# Redesigning a minibinder for a VRR-NUC domain-containing protein

The target is a VRR-NUC domain-containing protein: MKEKTFENKIKGFLKDNNCYFIKYWGGGYFTESGVPDLLVCCNGYFLGLEIKADNGIVSDLQKYNIEQIKKAGGMAMVVYPKDFDRLKELIRRLNNE

The starting binder: MSEEVLFKFSSFAIAMFREIARAYRKIGKFSKKKQKKLSKLYKKFTKKFQKMLKKNPNPSEEEIQKIAKEFRKKLYKIVKE

Predicted structure:
Amino acid sequence: MKEKTFENKIKGFLKDNNCYFIKYWGGGYFTESGVPDLLVCCNGYFLGLEIKADNGIVSDLQKYNIEQIKKAGGMAMVVYPKDFDRLKELIRRLNNE
Amino acid sequence: MSEEVLFKFSSFAIAMFREIARAYRKIGKFSKKKQKKLSKLYKKFTKKFQKMLKKNPNPSEEEIQKIAKEFRKKLYKIVKE
């Protein structure tokens, strides 16, 4: 599955489950900063999502940012298409807390 | 532009969104109107921080805190509406 197609499926699910998310964090050179593709607020919980196509590679800056989010008390994950069901379960759980 | 500048940007972008999530926990669910205003505010401040980094790749901690304080002030104004 192409990354953009998968991203759109994730966005649709987030919208259907009343999550607030942002895609816009910069352009040009700064798109390579490794900020997760989606920054999500789900029932007040902060979740960073790095979205990958099948066999997509996670850059060092992406790994660093995922770790920084976790250290700050947020959640972050790399999401391949095979992880979509696991992500759905997480979002549903966060919304029920 | 160096990896250090990219780290400064990513750190700021993540911190701004963390402040939005903290506001949600304190006040509760944001209306769609507030969400639109918050998204516009976020975009404005990521661009503002990018412009600062383009002019000065090594901003002082004071300069960074000044922009962060301005963001928080505007964030709370939107949330209280």

Every structure and binding outcome here is a computer prediction, with nothing measured in the lab.

1. Following F9V+A21L, the binder is predicted to bind far more weakly than the reference, the best design so far, which for now is the starting sequence. In the reference's first helix, F9 rests on the target's F30 and A21 on its F46. The variant has no reliable placement on the target. Losing an aromatic ring and crowding a small residue's spot are both possible causes. The reference stays.

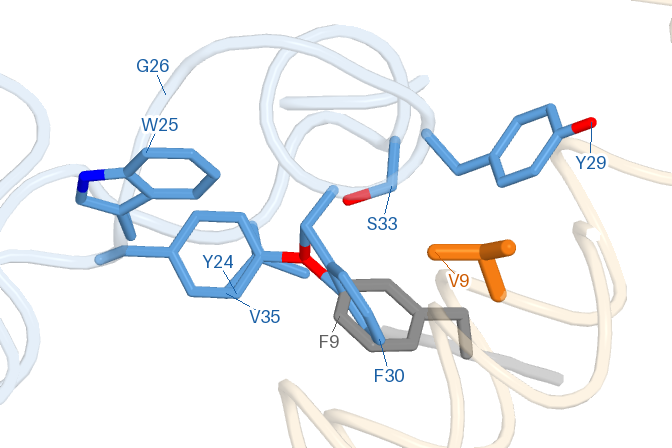
F9V near target Y24, Y29, F30 and S33, with the old side chain in gray, the new one in orange and target residues in blue. The close-ups each come from a single predicted structure, whose polar contacts are dashed; the text goes by what most predictions agree on, which may be fewer bonds.

2. The A13I+Q35A variant, set against the reference, is a much weaker binder in the prediction. In the first helix, A13 only grazes the target's V35, whereas isoleucine packs against both V35 and Y24. In the second, position 35 keeps touching the target's Y20 as alanine. The contacts don't explain the loss, and neither change is kept.

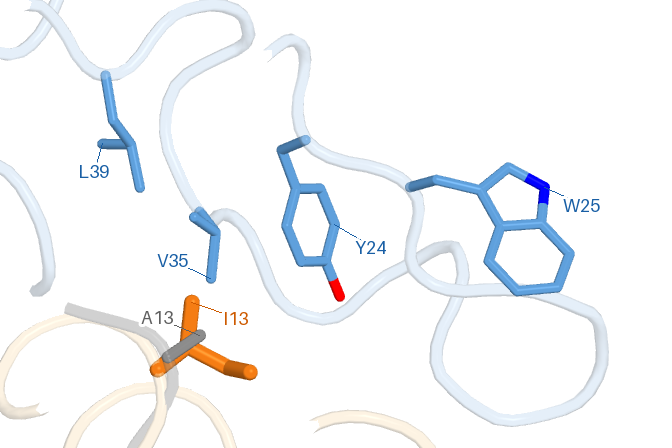
A13I with target Y24, W25, V35 and L39.

3. The binder with S2Y+R18L is expected to underperform the reference by a wide margin. At the binder's N-terminus, S2 has no lasting contact, while tyrosine lies against the target's Y29 and hydrogen-bonds to its E32. The neighboring M1 loses Y29, however. In the first helix, R18 spans the target's F46 and A72, but the shorter leucine reaches only F46. These losses may outweigh the gains, and both changes are dropped.

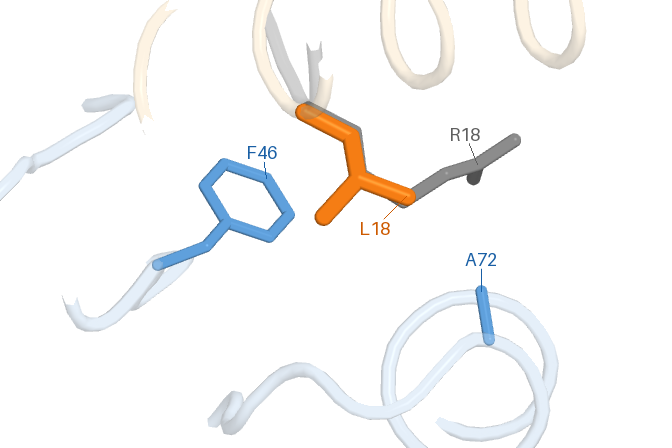
R18L with target F46 and A72.

4. With F17R+R25V present, the binder's modelled hold on the target loosens drastically. F17, in the first helix, normally nestles among the target's Y20, I22, L39, V40, C41 and F46, and R25 lies along its G44 and Y45. No dependable complex emerges for the variant. Burying a charge in such an oily pocket is a likely problem, though R25V may contribute. The reference is unchanged.

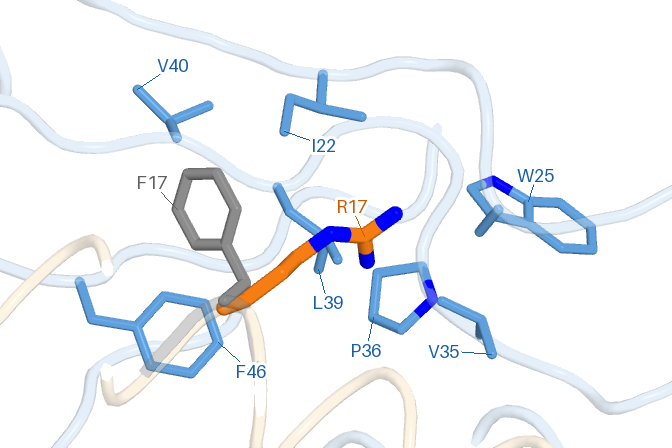
F17R, laid onto the reference's pose, with target I22, L39, V40 and F46.

5. Per the model, F17Y+A21G lowers affinity sharply, and the binder's position becomes uncertain. Tyrosine keeps the ring at 17 but brings a hydroxyl into the hydrophobic pocket, where it may find no partner. Glycine removes the methyl group that touches the target's F46, and it also tends to destabilize helices. Either could be responsible, and neither carries forward.

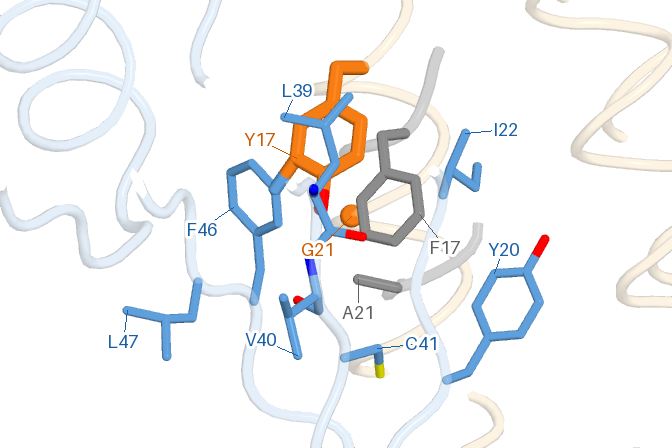
F17Y+A21G with target Y20, I22, L39, C41 and F46.

6. After I14L, the binder is predicted to bind more strongly. In the first helix, I14 touches the target's F46, N65 and I69. Leucine gives up F46 and keeps the other two, while the binder's A13 and T46 both gain contact with the target's F30. Leucine branches farther from the backbone and suits helices better than isoleucine, so it may let the binder settle more comfortably. This variant becomes the reference.

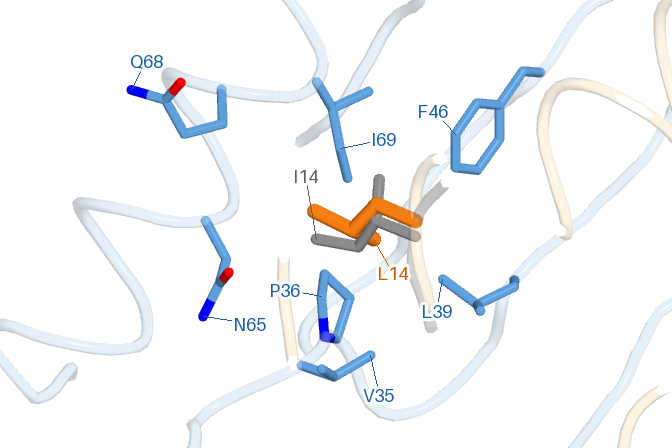
I14L with target F46, N65, Q68 and I69.

7. Compared with the new reference, R18E+K54R is computed to be a far weaker binder. The binder's R18 packs against the target's F46 and A72 and hydrogen-bonds to the A72 backbone. Glutamate is shorter, cannot donate that bond, and keeps only F46. In the second helix, K54 rests on the target's Y29, which arginine merely brushes. Both sites lose contact, so the blame may be shared. Neither change stays.

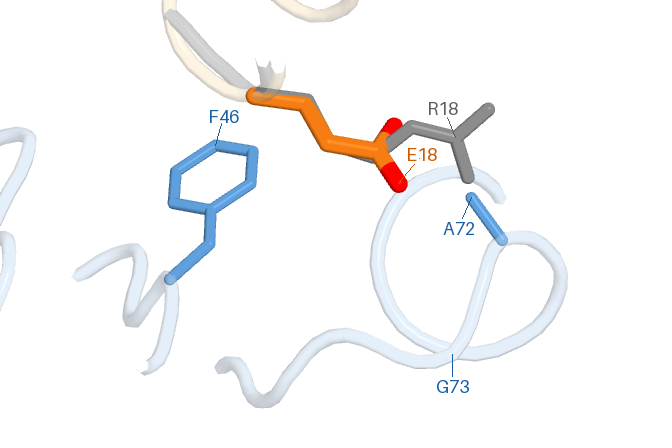
R18E with target F46, A72 and G73.

8. The binder with L14V+Q35H falls well short of the reference in predicted binding. Valine at 14 keeps the target's I69 and picks up F46, but no longer reaches N65. Histidine at 35 stays on the target's Y20 and adds a hydrogen bond to its F21 backbone. Elsewhere, the binder's V5 and F9 leave the target's Y29, and A13 leaves F30. The first helix may sit less well despite some new contacts. The pair is set aside.

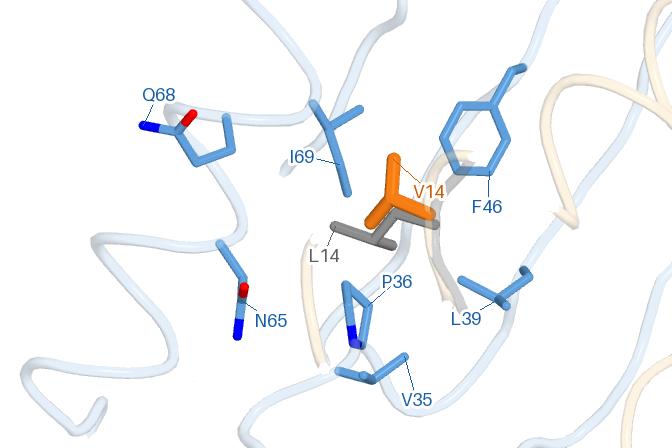
L14V with target F46, N65, Q68 and I69.

9. Given L6V+A21L, the binder's predicted grip slackens greatly. Early in the first helix, L6 lies against the target's E32 and S33, and farther along A21 meets its F46. The variant finds no convincing way to dock. Both variants carrying A21L have behaved this way, which suggests leucine is too large there, but each has a second change that could matter. The reference holds.

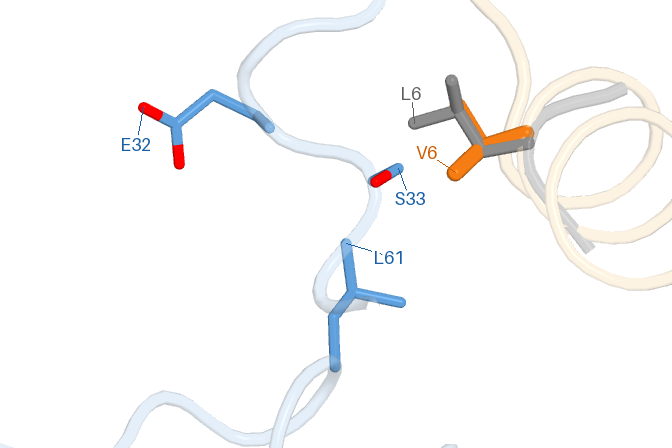
L6V with target E32, S33 and L61.

10. In the model, F9L+R18W cuts affinity severely and leaves the bound arrangement unresolved. The reference's F9 packs against the target's Y29 and F30, aromatic partners that may suit a flat ring better than leucine. Tryptophan at 18 puts a rigid, bulky group where flexible arginine reaches the target's A72 backbone. The two effects cannot be separated, and both changes are discarded.

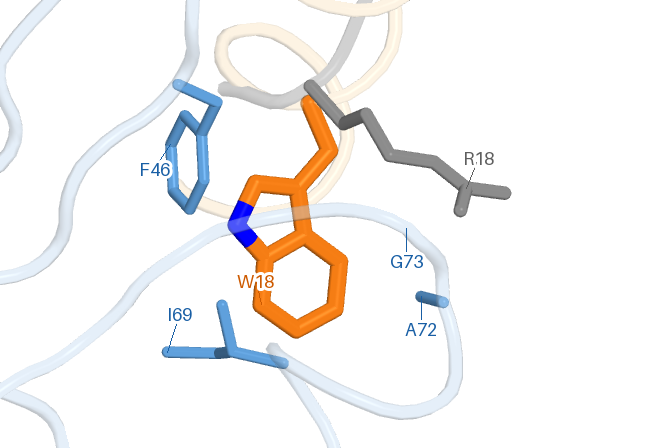
R18W with target F46, I69, A72 and G73.

11. Following L6I+F7K, predicted binding is much weaker. Isoleucine at 6 keeps the target's S33 but trades E32 for F30 and L61. Lysine at 7 still touches the target's L61 and Y64, though a charged chain is probably a poor substitute for a ring against these residues. The binder's A13, Y42 and T46 also lose the target's F30, so the disturbance reaches both helices. Neither change is adopted.

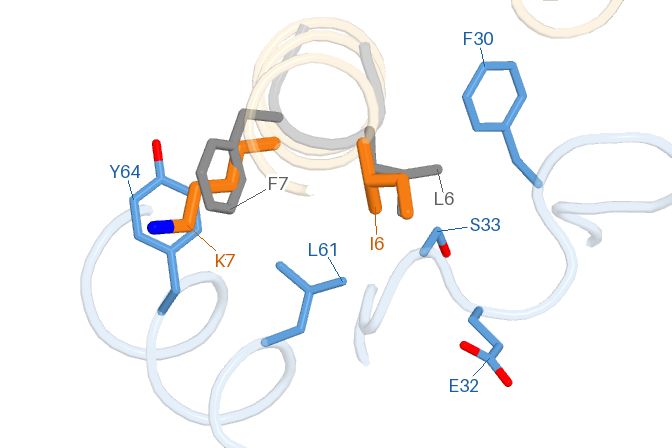
L6I+F7K with target F30, E32, S33, L61 and Y64.

12. The F9L+K29E variant is modelled as a far weaker binder than the reference, with no trustworthy pose. Leucine again replaces the ring that meets the target's Y29 and F30. The binder's K29, in the loop after the first helix, only skims the target's N18. That makes the missing ring the more obvious suspect, although reversing a charge can matter without close contact. The reference remains.

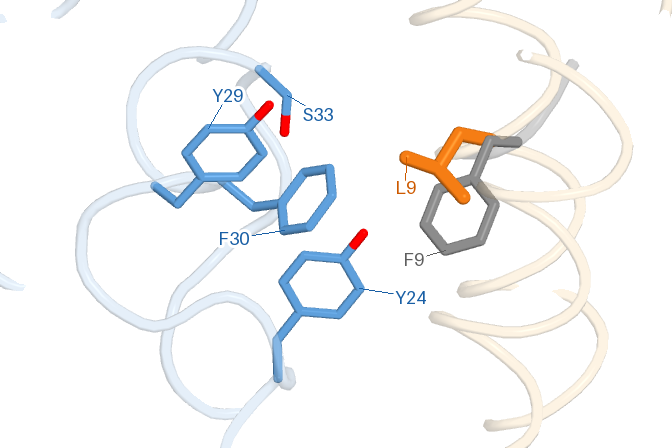
F9L with target Y24, Y29, F30 and S33.

13. The binder with L38Q+L53R is predicted to trail the reference badly. Both leucines belong to the second helix, where L38 hardly reaches the target's Y20 and L53 packs against its Y29. Their polar replacements leave the binder without a well-defined placement. Losing the hydrophobic contact with Y29 could explain this, as could poorer packing within the binder itself. Both leucines stay.

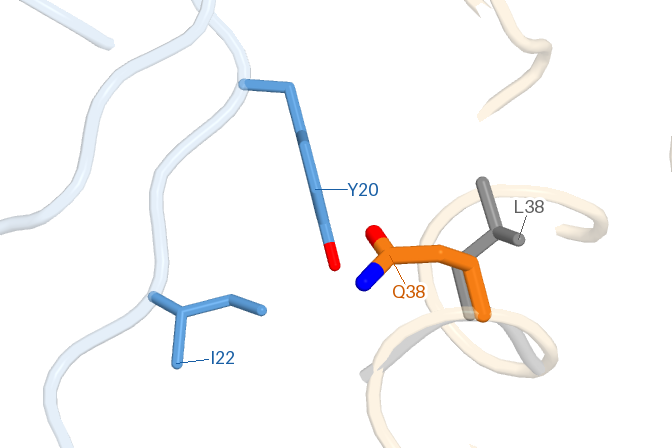
L38Q, laid onto the reference's pose, with target Y20 and I22.

14. With F9Y alone, the binder's hold is expected to loosen considerably. Tyrosine meets the same target residues as phenylalanine, Y29 and F30. The binder's A13 loses the target's F30, while its Y24 and Q35 gain interactions with the target's Y20. The added hydroxyl appears costly in this particular design, but these modest shifts don't account for so large a drop. The reference keeps F9.

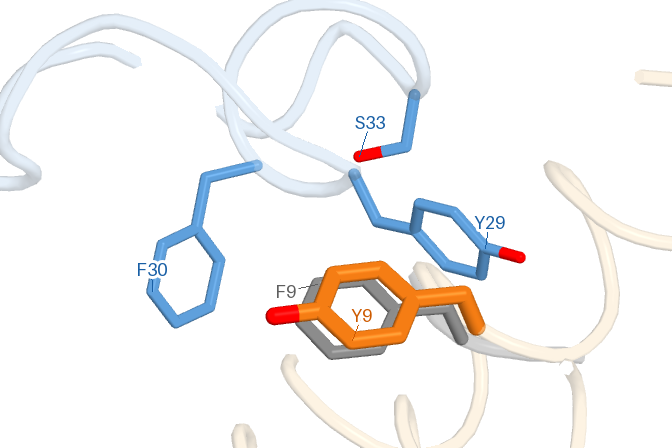
F9Y with target Y29, F30 and S33.

15. According to the model, L14F+F17L greatly reduces affinity, and no credible complex forms. The changes swap two side chains about one helical turn apart. A ring may be too bulky against the target's N65 and I69, while leucine may underfill the pocket around its I22, L39 and F46. The binder's overall composition is the same, so where the bulk sits seems to matter. The swap is not kept.

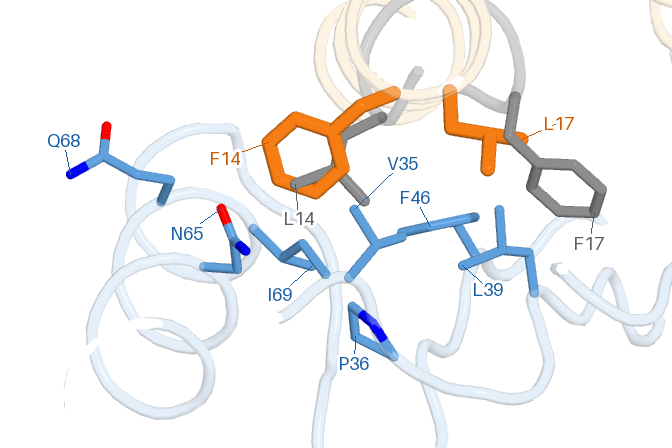
L14F+F17L with target L39, F46, N65 and I69.

16. After Q50E, the binder is computed to bind far more weakly. In the second helix, Q50 packs against the target's Y29 and hydrogen-bonds to its backbone. Glutamate extends both interactions to the target's F30. The binder's M1, V5 and L6 also gain F30, but V5 and F9 lose Y29, and A13 loses F30. A negative charge may be costly to bury against this target loop, even with extra hydrogen bonding. Glutamine stays.

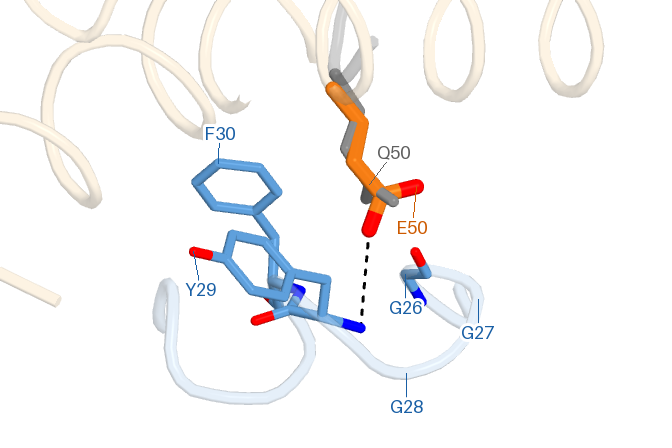
Q50E with target G26, G27, G28, Y29 and F30.

17. Set against the reference, V5T+L14M is a much weaker predicted binder. In the first helix, V5 touches the target's Y29, whereas the similarly sized but polar threonine makes no stable contact. Methionine at 14 keeps the target's N65 and I69 and adds F46, but the binder's R18 no longer packs against A72. Either loss could contribute, and both changes are left behind.

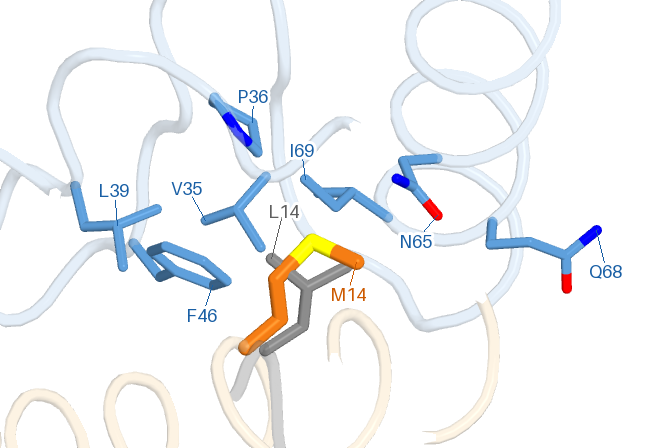
L14M with target F46, N65, Q68 and I69.

18. The binder with A21V+F45Y is predicted to outbind the reference. Alanine at 21 touches the target's F46, and valine adds its C41. Valine may fill a small hydrophobic gap that glycine would leave empty and leucine would overfill. The binder's position 45, in the second helix, has no persistent target contact with either ring. A21V is thus the easier explanation, though an indirect effect of F45Y remains possible. Both enter the reference.

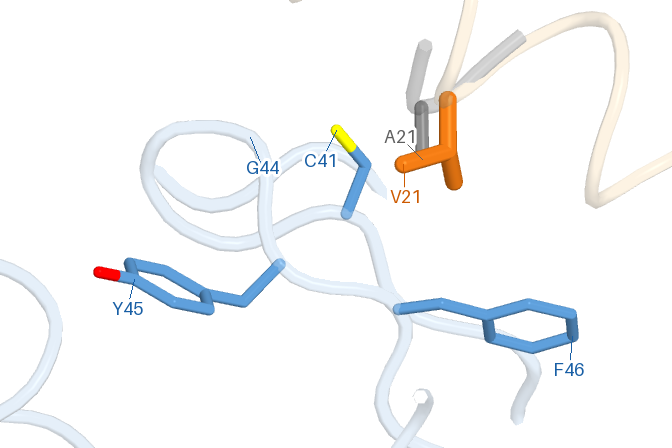
A21V with target C41, G44, Y45 and F46.

19. With F9Y+S39T in place, the binder's modelled hold tightens. In the current reference, F9 touches the target's Y24, F30 and S33, while tyrosine sits against Y29 and F30. In the second helix, threonine preserves S39's hydrogen bonds to the target's Y20 and adds packing against I22, probably through its extra methyl group. The binder's K43 also gains the target's Y24. Since F9Y alone did poorly in variant 14, its effect may depend on the changes made since, or S39T may outweigh its cost. Both changes are kept.

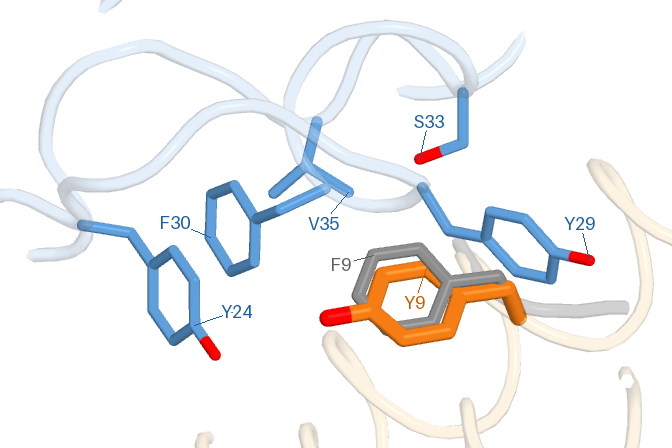
F9Y with target Y24, Y29, F30, S33 and V35.

The best design is variant 19, which carries F9Y+I14L+A21V+S39T+F45Y. It has a confidently modelled interface and is predicted to bind far better than the starting design.

Its sequence: MSEEVLFKYSSFALAMFREIVRAYRKIGKFSKKKQKKLTKLYKKYTKKFQKMLKKNPNPSEEEIQKIAKEFRKKLYKIVKE

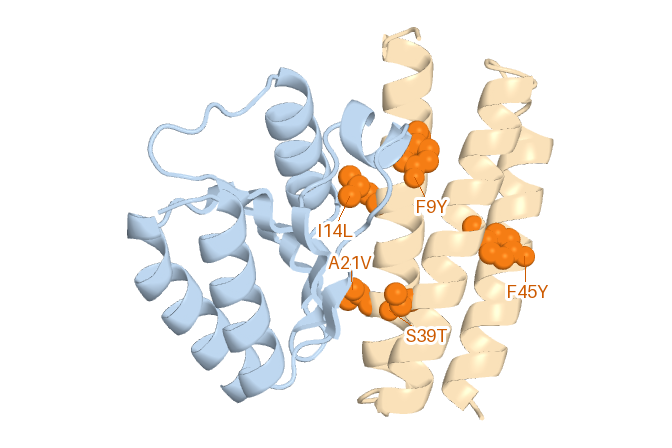
The whole final complex, with the target in pale blue, the binder in pale orange and the side chains that differ from the start as orange spheres.

What does this target want from a binder? The predictions favor a closely fitted hydrophobic face on the first helix. At its center, phenylalanine at 17 fills the pocket lined by the target's Y20, I22, L39, V40, C41 and F46. Beside it, they favor leucine at 14 against the target's N65 and I69, valine at 21 against C41 and F46, and arginine at 18 reaching A72. The binder's L6 and F7 extend this face to the target's E32, S33, L61 and Y64. Its S10 and Y24 are also at the interface, but are never varied.

Around the target's Y29 and F30, the predictions favor an aromatic ring at binder position 9, with the choice of ring depending on context, along with hydrophobic residues at 5 and 53 and neutral glutamine at 50. At 39, the best design uses threonine, which hydrogen-bonds to the target's Y20 while packing against I22.

The predictions argue against polar or smaller side chains at 17, leucine or glycine at 21, losing the rings at 7 and 9, replacing arginine at 18, and a negative charge at 50. Most of these come from paired changes, so the individual lessons are tentative. Extra contacts alone are a poor guide: several variants gain them and are still predicted to bind much more weakly, while the improved designs all come from conservative substitutions.